# Designing a nanobody against a secretin/TonB short N-terminal domain

The surface this nanobody covers is a small patch of beta strands, flanked by short helices, on the secretin/TonB short N-terminal domain-containing protein of Pseudomonas dryadis. All structures and binding effects described here are predicted by computer, not measured at the bench.

Target sequence: MGLAVVLACCCWPALRAQPATASAAVYSFDIPPQPLSSALEQFARQSRREILFTPSLVAGKRSPGVAGTLSAAQALDALLKGCGIVWSTTSADIILLHEQPPPPAPVRARGGGVDGT

Starting nanobody: QVQLVESGGGSVQAGGSLRLSCAASGSISSLYAVGWFRQAPGKEREGVAALLPRHGITYYANSVKGRFTVSLDNAKNTVYLQMNSLKPEDTALYYCAARVRRGSSILSPENFDYWGQGTQVTVSA

Structure prediction before any mutation:
Amino acid sequence: MGLAVVLACCCWPALRAQPATASAAVYSFDIPPQPLSSALEQFARQSRREILFTPSLVAGKRSPGVAGTLSAAQALDALLKGCGIVWSTTSADIILLHEQPPPPAPVRARGGGVDGT
Amino acid sequence: QVQLVESGGGSVQAGGSLRLSCAASGSISSLYAVGWFRQAPGKEREGVAALLPRHGITYYANSVKGRFTVSLDNAKNTVYLQMNSLKPEDTALYYCAARVRRGSSILSPENFDYWGQGTQVTVSA
């Protein structure tokens, strides 16, 4: 009945069983330049993170992609470069995407620590 | 299977407020998201706001952020859209919609399974 699948996944990181928002863990990314929506779906799969966005936010935008061994935050910043989009995480470790607010500091607060609204 | 009934639409002058209601026949807690959509004549249906009951997360389209608020009354099994500082550009037929399946793209109309009939909002200059 597939009950053993859950146990196998949980035992690997005996030294690092620390679920954290924006953890220092790194992942292997291979996401070529493409429409932003599909790039974000690949990011979610490769980082094993839940990421939420609206279609109007990503419509007509393209990601430059990202490749290499990076943290989820580093990869996401690279993936979103030039798109005018910022992100934050919830207490449930879900990534929320938002349109970059207008100044006073247009490129500040990229990444982590901002809840959506 | 969920049935959704919108109400609260009407006519108001610019700067005014309206509150839309979306009463659901099935449990809202079983849904992944409840969304408000709108469609103006000659335009495509666009997402306005979403509520994800499991997480308590709300999303807003940039055009309404700071002016519209979505909320849930579990006791009444009803989702509200409070619309403040209304503009003529907000004139549209407003729909409540619900989706059961998870997904990253919130407010994509093609991913919503259940739709209400819509309620008209008209904002005069």
């Amino acid at each position: 009945m597939g009950l053993a699948v859950v146990l196998a996944c949980c035992c690997w990181p005996a030294l690092r069983a620390q679920p954290a928002t924006a953890s220092a863990a790194v992942y292997s990314f291979d996401i070529p330049p493409q429409p932003l929506s599909s790039a974000l779906e690949q990011f979610a799969r490769q980082s094993r993170r839940e990421i939420l966005f609206t279609p109007s936010l990503v419509a007509g935008k393209r990601s430059p992609g990202v490749a290499g061994t990076l943290s989820a935050a580093q990869a996401l910043d690279a993936l979103l470069k030039g798109c005018g989009i910022v992100w934050s995480t919830t207490s449930a470790d879900i990534i929320l995407l938002h349109e970059q607010p207008p100044p006073p500091a247009p490129v500040r607060a990229r990444g982590g620590g901002v809840d959506g609204t | 299977q969920v049935q959704l009934v919108e109400s609260g639409g009407g006519s108001v002058q610019a700067g005014g407020s309206l509150r839309l209601s979306c009463a659901a026949s099935g449990s809202i807690s079983s849904l992944y998201a409840v969304g408000w959509f709108r469609q103006a004549p000659g335009k495509e249906r666009e997402g306005v706001a979403a509520l994800l009951p499991r997480h308590g997360i709300t999303y807003y389209a940039n055009s309404v952020k700071g002016r519209f608020t979505v909320s849930l009354d579990n006791a009444k099994n009803t989702v509200y859209l409070q619309m403040n500082s209304l503009k003529p550009e907000d004139t549209a037929l407003y729909y409540c919609a619900a989706r059961v399946r998870r997904g990253s793209s919130i407010l994509s109309p093609e991913n919503f399974d259940y739709w209400g009939q819509g309620t008209q909002v008209t904002v005069s200059a």

Numbering runs sequentially along each chain, not by an antibody scheme. Each round is compared with the best design so far, and its mutations are dropped unless I say they stay.

## The strand from target Glu50 to Phe53 and its neighbours

Round 1 changes binder Tyr59 to Lys and Ser108 to Gly. Tyr59, in CDR2, lies against target Leu52, Phe53, Thr54, Leu97 and His98, hydrogen bonding to the Leu52 and Leu97 backbones, while Ser108 in CDR3 grazes target Pro55. The pair is predicted to be harmful. No reliable binding position emerges, perhaps because a flexible, charged lysine cannot replace a ring in this largely nonpolar spot.

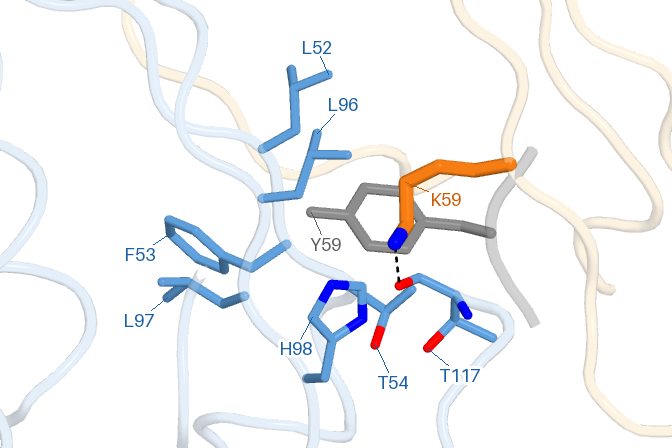
Binder Tyr59 to Lys near target Leu52, Phe53, Leu97 and His98, with the old side chain gray, the new one orange and target residues blue. Here and below, any dashes link polar atoms that lie close in one sampled model; only those that persist from model to model count as bonds in the text.

Round 2 takes binder Arg102 to Leu and Leu107 to Ile, both in CDR3. The arginine forms a salt bridge with target Glu50, and the leucine rests on target Thr54. The result is a large predicted loss. The model cannot place this variant with confidence; losing the charge pair is a plausible cause, but so is the altered branching at 107.

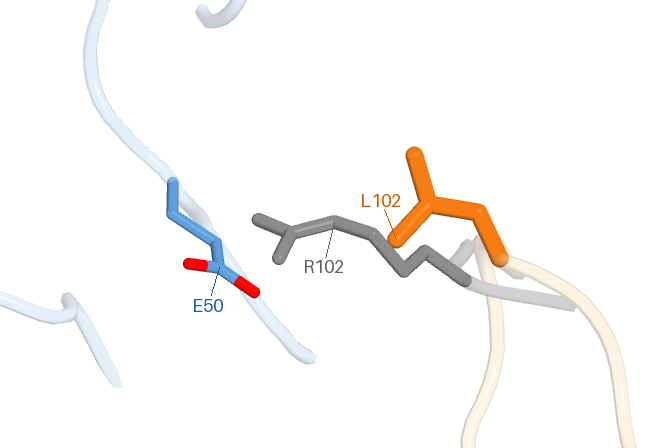
Binder Arg102 to Leu, overlaid on the earlier pose, beside target Glu50.

In round 3, binder Ile57 goes to Val and Ser105 to Leu. Ile57 covers target Thr90, Ile94 and Leu96, and Ser105 touches target Phe53. Together they are predicted to be very helpful, and both stay. Val57 gives up Ile94, while Leu105 meets target Leu52 and makes backbone hydrogen bonds with target Ile51 and Phe53. Binder Leu107 also gains a backbone bond to Phe53, as Ser104 loses its own. My inference is that CDR3 now pairs better with the target strand, though the credit cannot be split.

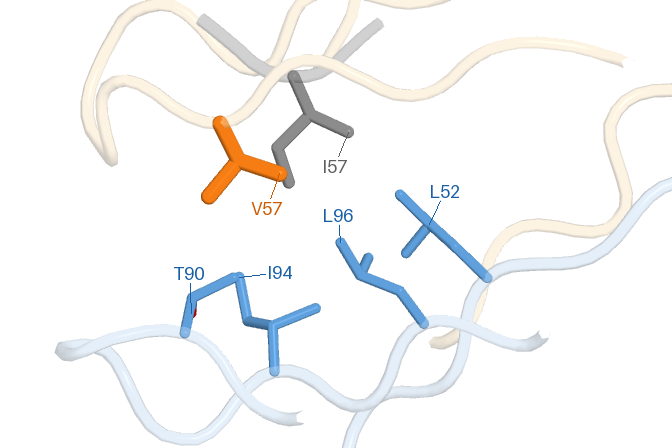
Binder Ile57 to Val among target Leu52, Thr90, Ile94 and Leu96.

## Around target Ile51

Round 4 brings binder Tyr32 to Leu and Ser104 to Thr. Tyr32, in CDR1, hydrogen bonds to target Glu50, and Ser104 to the backbones of target Arg49 and Ile51. A large predicted loss follows. Leu32 keeps no lasting contact, and Thr104 only leans on target Ala44 and Ile51. Hydrogen bonds disappear at both sites, which may be the cost.

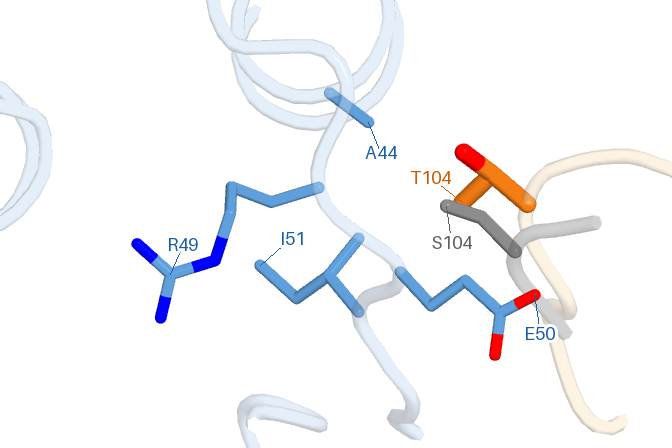
Binder Ser104 to Thr next to target Ala44, Arg49, Glu50 and Ile51.

Round 5 changes binder Gly103, which skims target Glu50, to Ala, and Leu105, the partner of target Leu52, to Asn. This is predicted to be very harmful. Ala103 adds nothing, and Asn105 touches target Phe53 without the leucine's backbone bonds or Leu52 contact. A polar amide probably suits this greasy spot poorly.

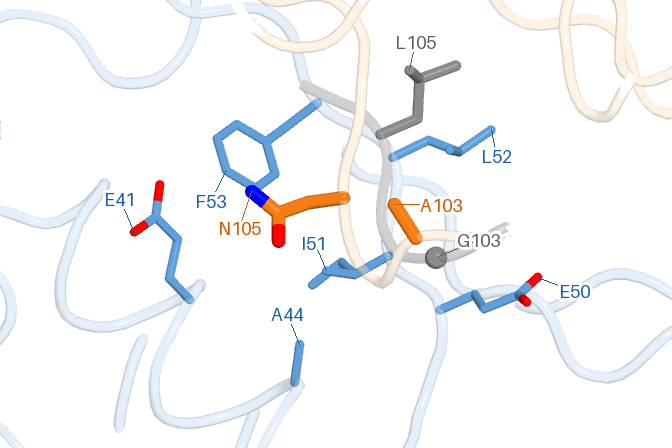
Binder Leu105 to Asn and Gly103 to Ala near target Glu50, Ile51, Leu52 and Phe53.

For round 6, binder Ser104 goes to Leu and Leu105 to Gly, altering both residues that hydrogen bond to target Ile51. The predicted loss is large. Leu104 reaches target Glu41, but Gly105 hardly meets the strand, and binder Val57, Tyr59 and Asn62 each shed contact. Moving the leucine one place earlier apparently does not replace it at 105.

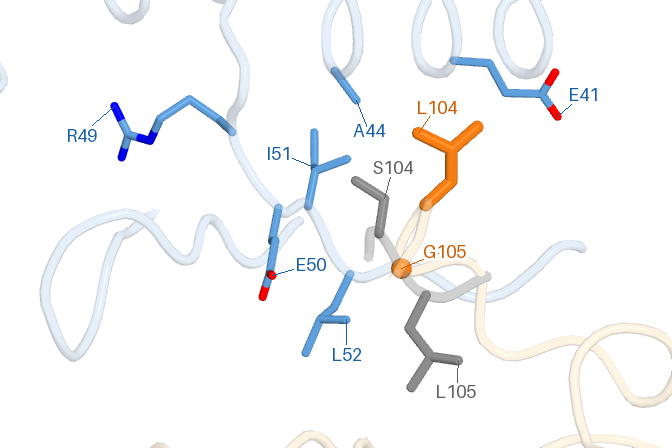
Binder Ser104 to Leu and Leu105 to Gly beside target Glu41, Ala44, Ile51 and Leu52.

Round 7 pairs binder Ser104 to Leu with Leu105 to Ser, at the same Ile51-facing positions. The combination is predicted to be strongly harmful. Leu104 now touches target Ala44, while Ser105 only brushes the strand, so glycine's flexibility is unlikely to be the whole explanation for round 6.

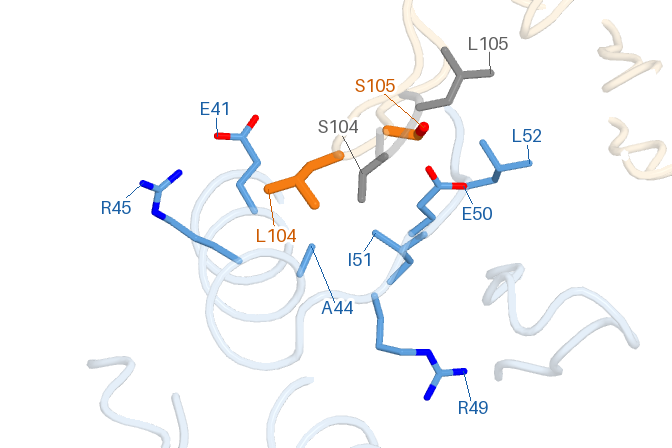
Binder Ser104 to Leu and Leu105 to Ser near target Ala44, Ile51 and Leu52.

## Around target Phe53 and Thr54

Round 8 changes binder Tyr59 to Phe and Ile106 to Lys. Tyr59 now spans target Leu52, Phe53 and Leu96 through His98, bonding to the Leu97 backbone; Ile106 sits on target Phe53 and Pro55. The outcome is a large predicted loss. Lys106 gains a hydrogen bond to target Ser37 and a salt bridge with Glu41, but Phe59 loses the Leu96 to His98 stretch, and binder Asn62 and Lys65 lose contacts nearby. The tyrosine hydroxyl may anchor that whole side.

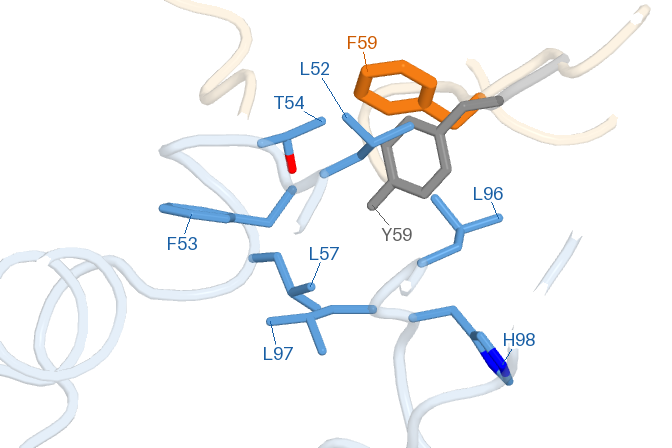
Binder Tyr59 to Phe among target Leu52, Phe53, Thr54, Leu97 and His98.

Round 9 takes binder Leu52 to Val and Leu107 to His. The former touches the target's own Leu52; the latter rests on target Thr54 and bonds through its backbone to Phe53. These mutations are predicted to be very harmful. With no trustworthy pose, I can only suspect that a shorter side chain and a polar ring loosen the nonpolar fit.

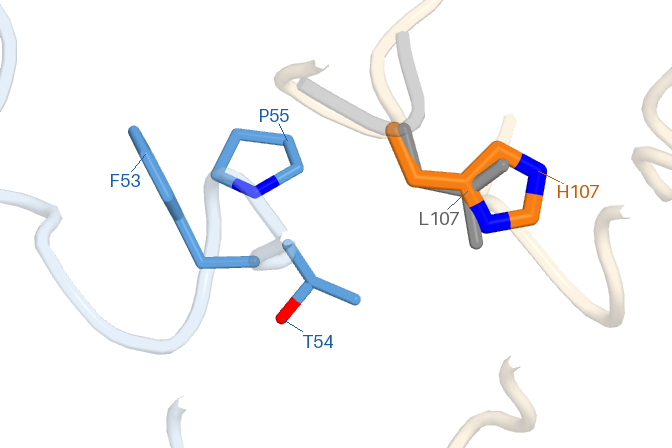
Binder Leu107 to His near target Phe53, Thr54 and Pro55.

## The CDR1 and CDR3 bases, and the strand contacts

In round 10, binder Ala33 goes to Leu and Val100 to Thr. Neither is in consistent contact with the target. The result is a clear predicted gain, and both are carried forward. The new side chains also stay off the target. Binder Leu105 picks up target Glu50, while Ser104 loses Ile51 and Val57 loses Leu96. These contacts do not explain the gain; an effect on loop shape is possible.

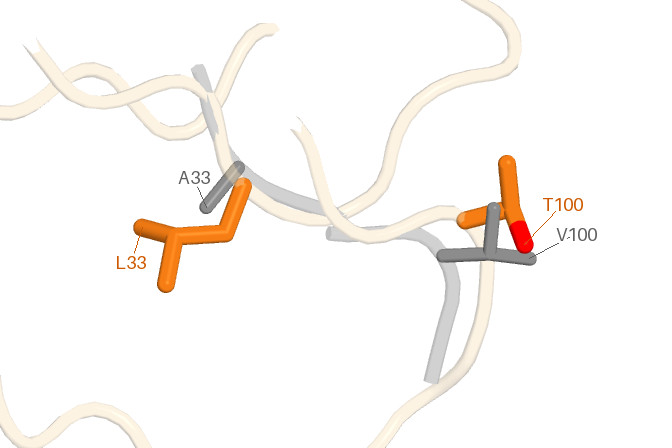
Binder Ala33 to Leu and Val100 to Thr, with no target residue close enough to draw.

Round 11 changes binder Tyr59, bonded to the target Leu97 backbone, to His, and Leu105, lying on target Glu50 and Leu52, to Tyr. This gives a large predicted loss. The complex cannot be modelled reliably. Histidine may be too short for that bond, or tyrosine too bulky beside the strand.

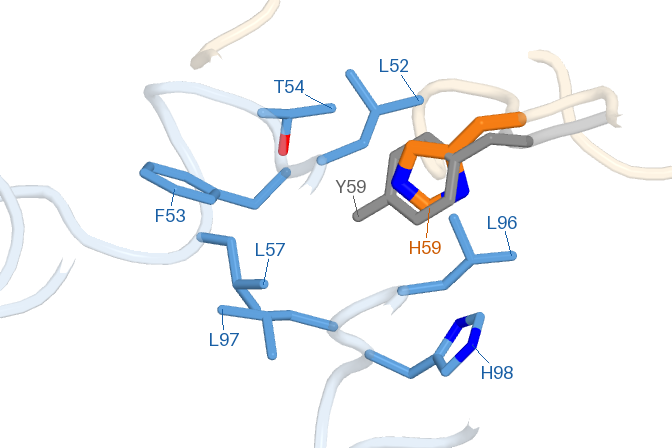
Binder Tyr59 to His near target Leu52, Phe53, Leu97 and His98.

Round 12 has binder Tyr32 to His and Thr58 to Glu. Tyr32 hydrogen bonds to target Glu50, and Thr58 is marginally in touch with target Leu96. The pair is predicted to be harmless but no improvement, so it is dropped. His32 preserves the hydrogen bond and Glu58 remains peripheral, suggesting that another donor can serve at 32.

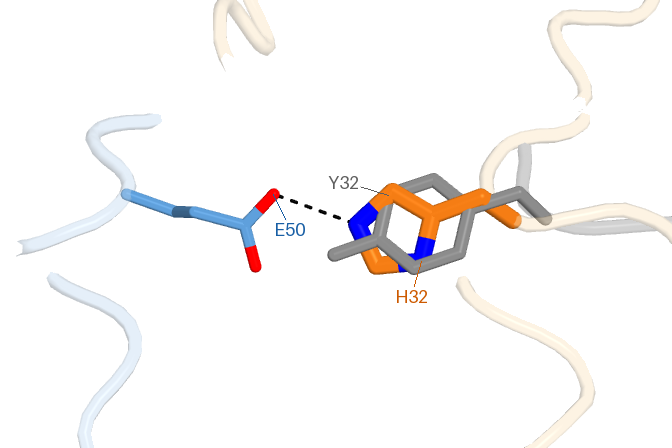
Binder Tyr32 to His beside target Glu50.

Round 13 changes binder Tyr59 to Ile and Leu105 to Phe, both of which touch target Leu52. The prediction is strongly harmful, and the pose shifts. Phe105 keeps Leu52 and makes a backbone bond with target Ile51, but Ile59 loses target Leu96 through His98. As with Phe59, binder Asn62 and Lys65 lose contacts too, again pointing to the missing hydroxyl.

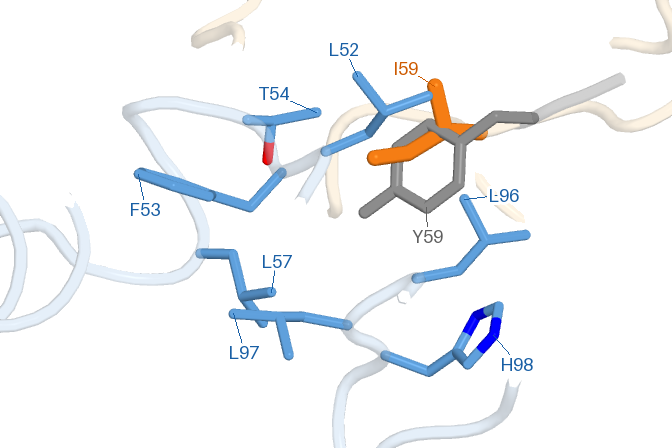
Binder Tyr59 to Ile among target Leu52, Phe53, Thr54, Leu97 and His98.

Round 14 returns binder Val57, on target Thr90, to Ile, and Leu105, on target Glu50 and Leu52, to Ser. The predicted loss is large. Ile57 regains target Leu96, whereas Ser105 only grazes target Glu41, Ile51 and Phe53. This mirrors round 3 and suggests, without isolating it, that Leu105 matters more.

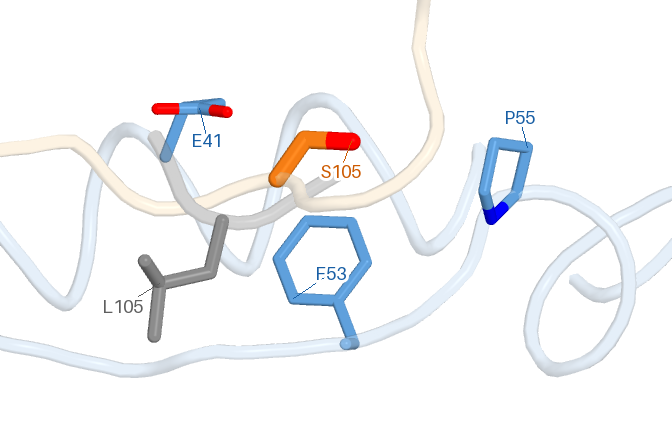
Binder Leu105 to Ser, with the old binder overlaid on the new pose, near target Glu41, Phe53 and Pro55.

## Target Glu50 and the adjoining helix

Round 15 takes binder Tyr32 to Ile and Arg102 to Tyr. Tyr32 hydrogen bonds to target Glu50, which Arg102 now just brushes. The change is predicted to be very harmful. Ile32 touches Glu50 and Tyr102 touches target Arg48 and Glu50, but neither makes a hydrogen bond there. The carboxylate probably needs a polar partner.

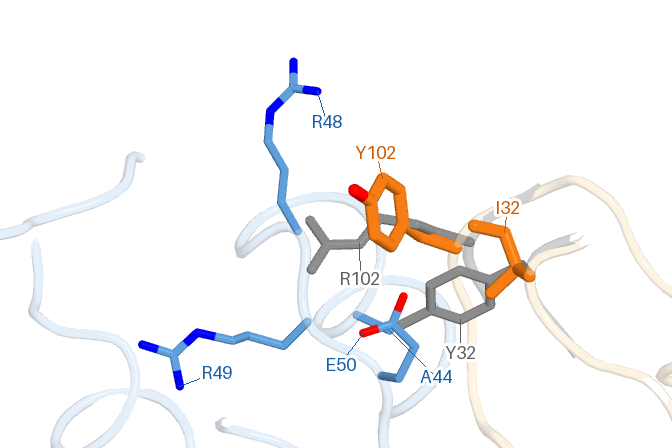
Binder Arg102 to Tyr and Tyr32 to Ile, with the old binder overlaid on the new pose, near target Arg48 and Glu50.

Round 16 changes binder Thr58 to Ala and Gly103 to Phe; these lightly touch target Leu96 and Glu50, respectively. The outcome is a predicted loss. Phe103 adds contact with target Arg48 and Glu50, so the contacts offer no clear explanation. The loop may need glycine's backbone freedom.

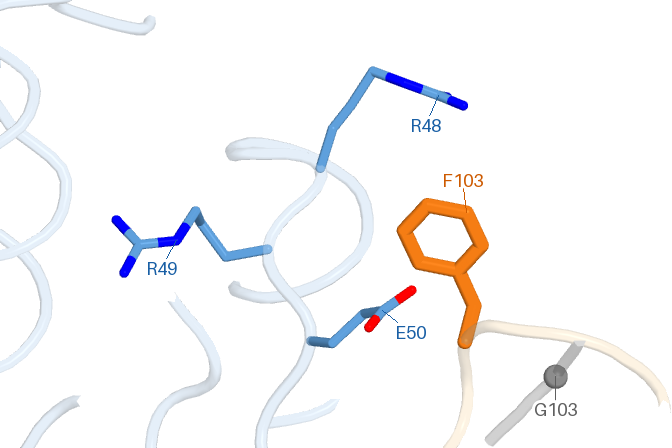
Binder Gly103 to Phe near target Arg48, Arg49 and Glu50.

In round 17, binder Leu31 goes to Ile and Ser104 to Phe. Neither has a persistent target contact at this point. The pair is predicted to be helpful and is kept. Ile31 remains off the target, but Phe104 nestles among target Leu40, Glu41, Ala44, Ile51 and Phe53, and binder Gly103 gains hydrogen bonds to Glu50 and Ile51. Filling this mostly nonpolar space between helix and strand is the likely reason, though the mutations are not tested apart.

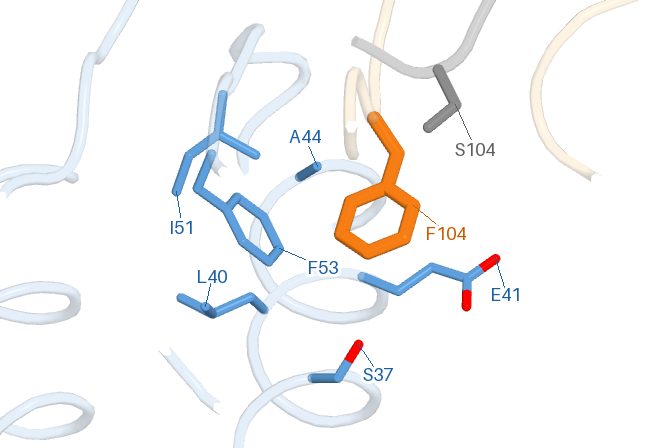
Binder Ser104 to Phe among target Leu40, Glu41, Ala44, Ile51 and Phe53.

## What this target wants

The round 17 design is the best overall, a large predicted gain over the start with a confidently modelled interface. It carries Ile31, Leu33, Val57, Thr100, Phe104 and Leu105.

Final sequence: QVQLVESGGGSVQAGGSLRLSCAASGSISSIYLVGWFRQAPGKEREGVAALLPRHGVTYYANSVKGRFTVSLDNAKNTVYLQMNSLKPEDTALYYCAARTRRGFLILSPENFDYWGQGTQVTVSA

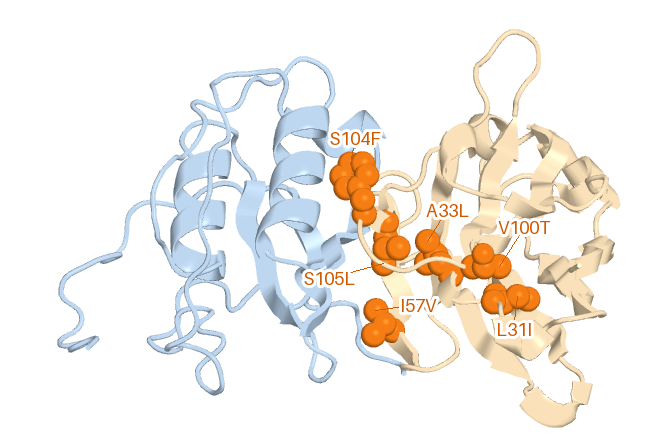
The final complex, with the target pale blue, the binder pale orange and side chains that differ from the start as orange spheres.

The predictions favor a CDR3 whose backbone pairs with target Ile51 and Phe53, with glycine at binder 103 and hydrophobic side chains after it: Phe104 between helix and strand, Leu105 on target Leu52, Ile106 on Phe53 and Pro55, and Leu107 on Leu52 and Thr54. In CDR2 they favor Tyr59, whose ring covers nonpolar surface while it hydrogen bonds to the target Leu97 backbone, supported by Val57 on target Thr90 and Leu96. Target Glu50 is best served by a hydrogen bond donor at binder 32, Tyr or His, and by the charge of Arg102.

Since every round changes two residues, the cautions are inferences. The predictions argue against replacing binder Tyr59, putting small, polar or aromatic residues at 105, adding a side chain at 103, or stripping target Glu50 of its polar partners.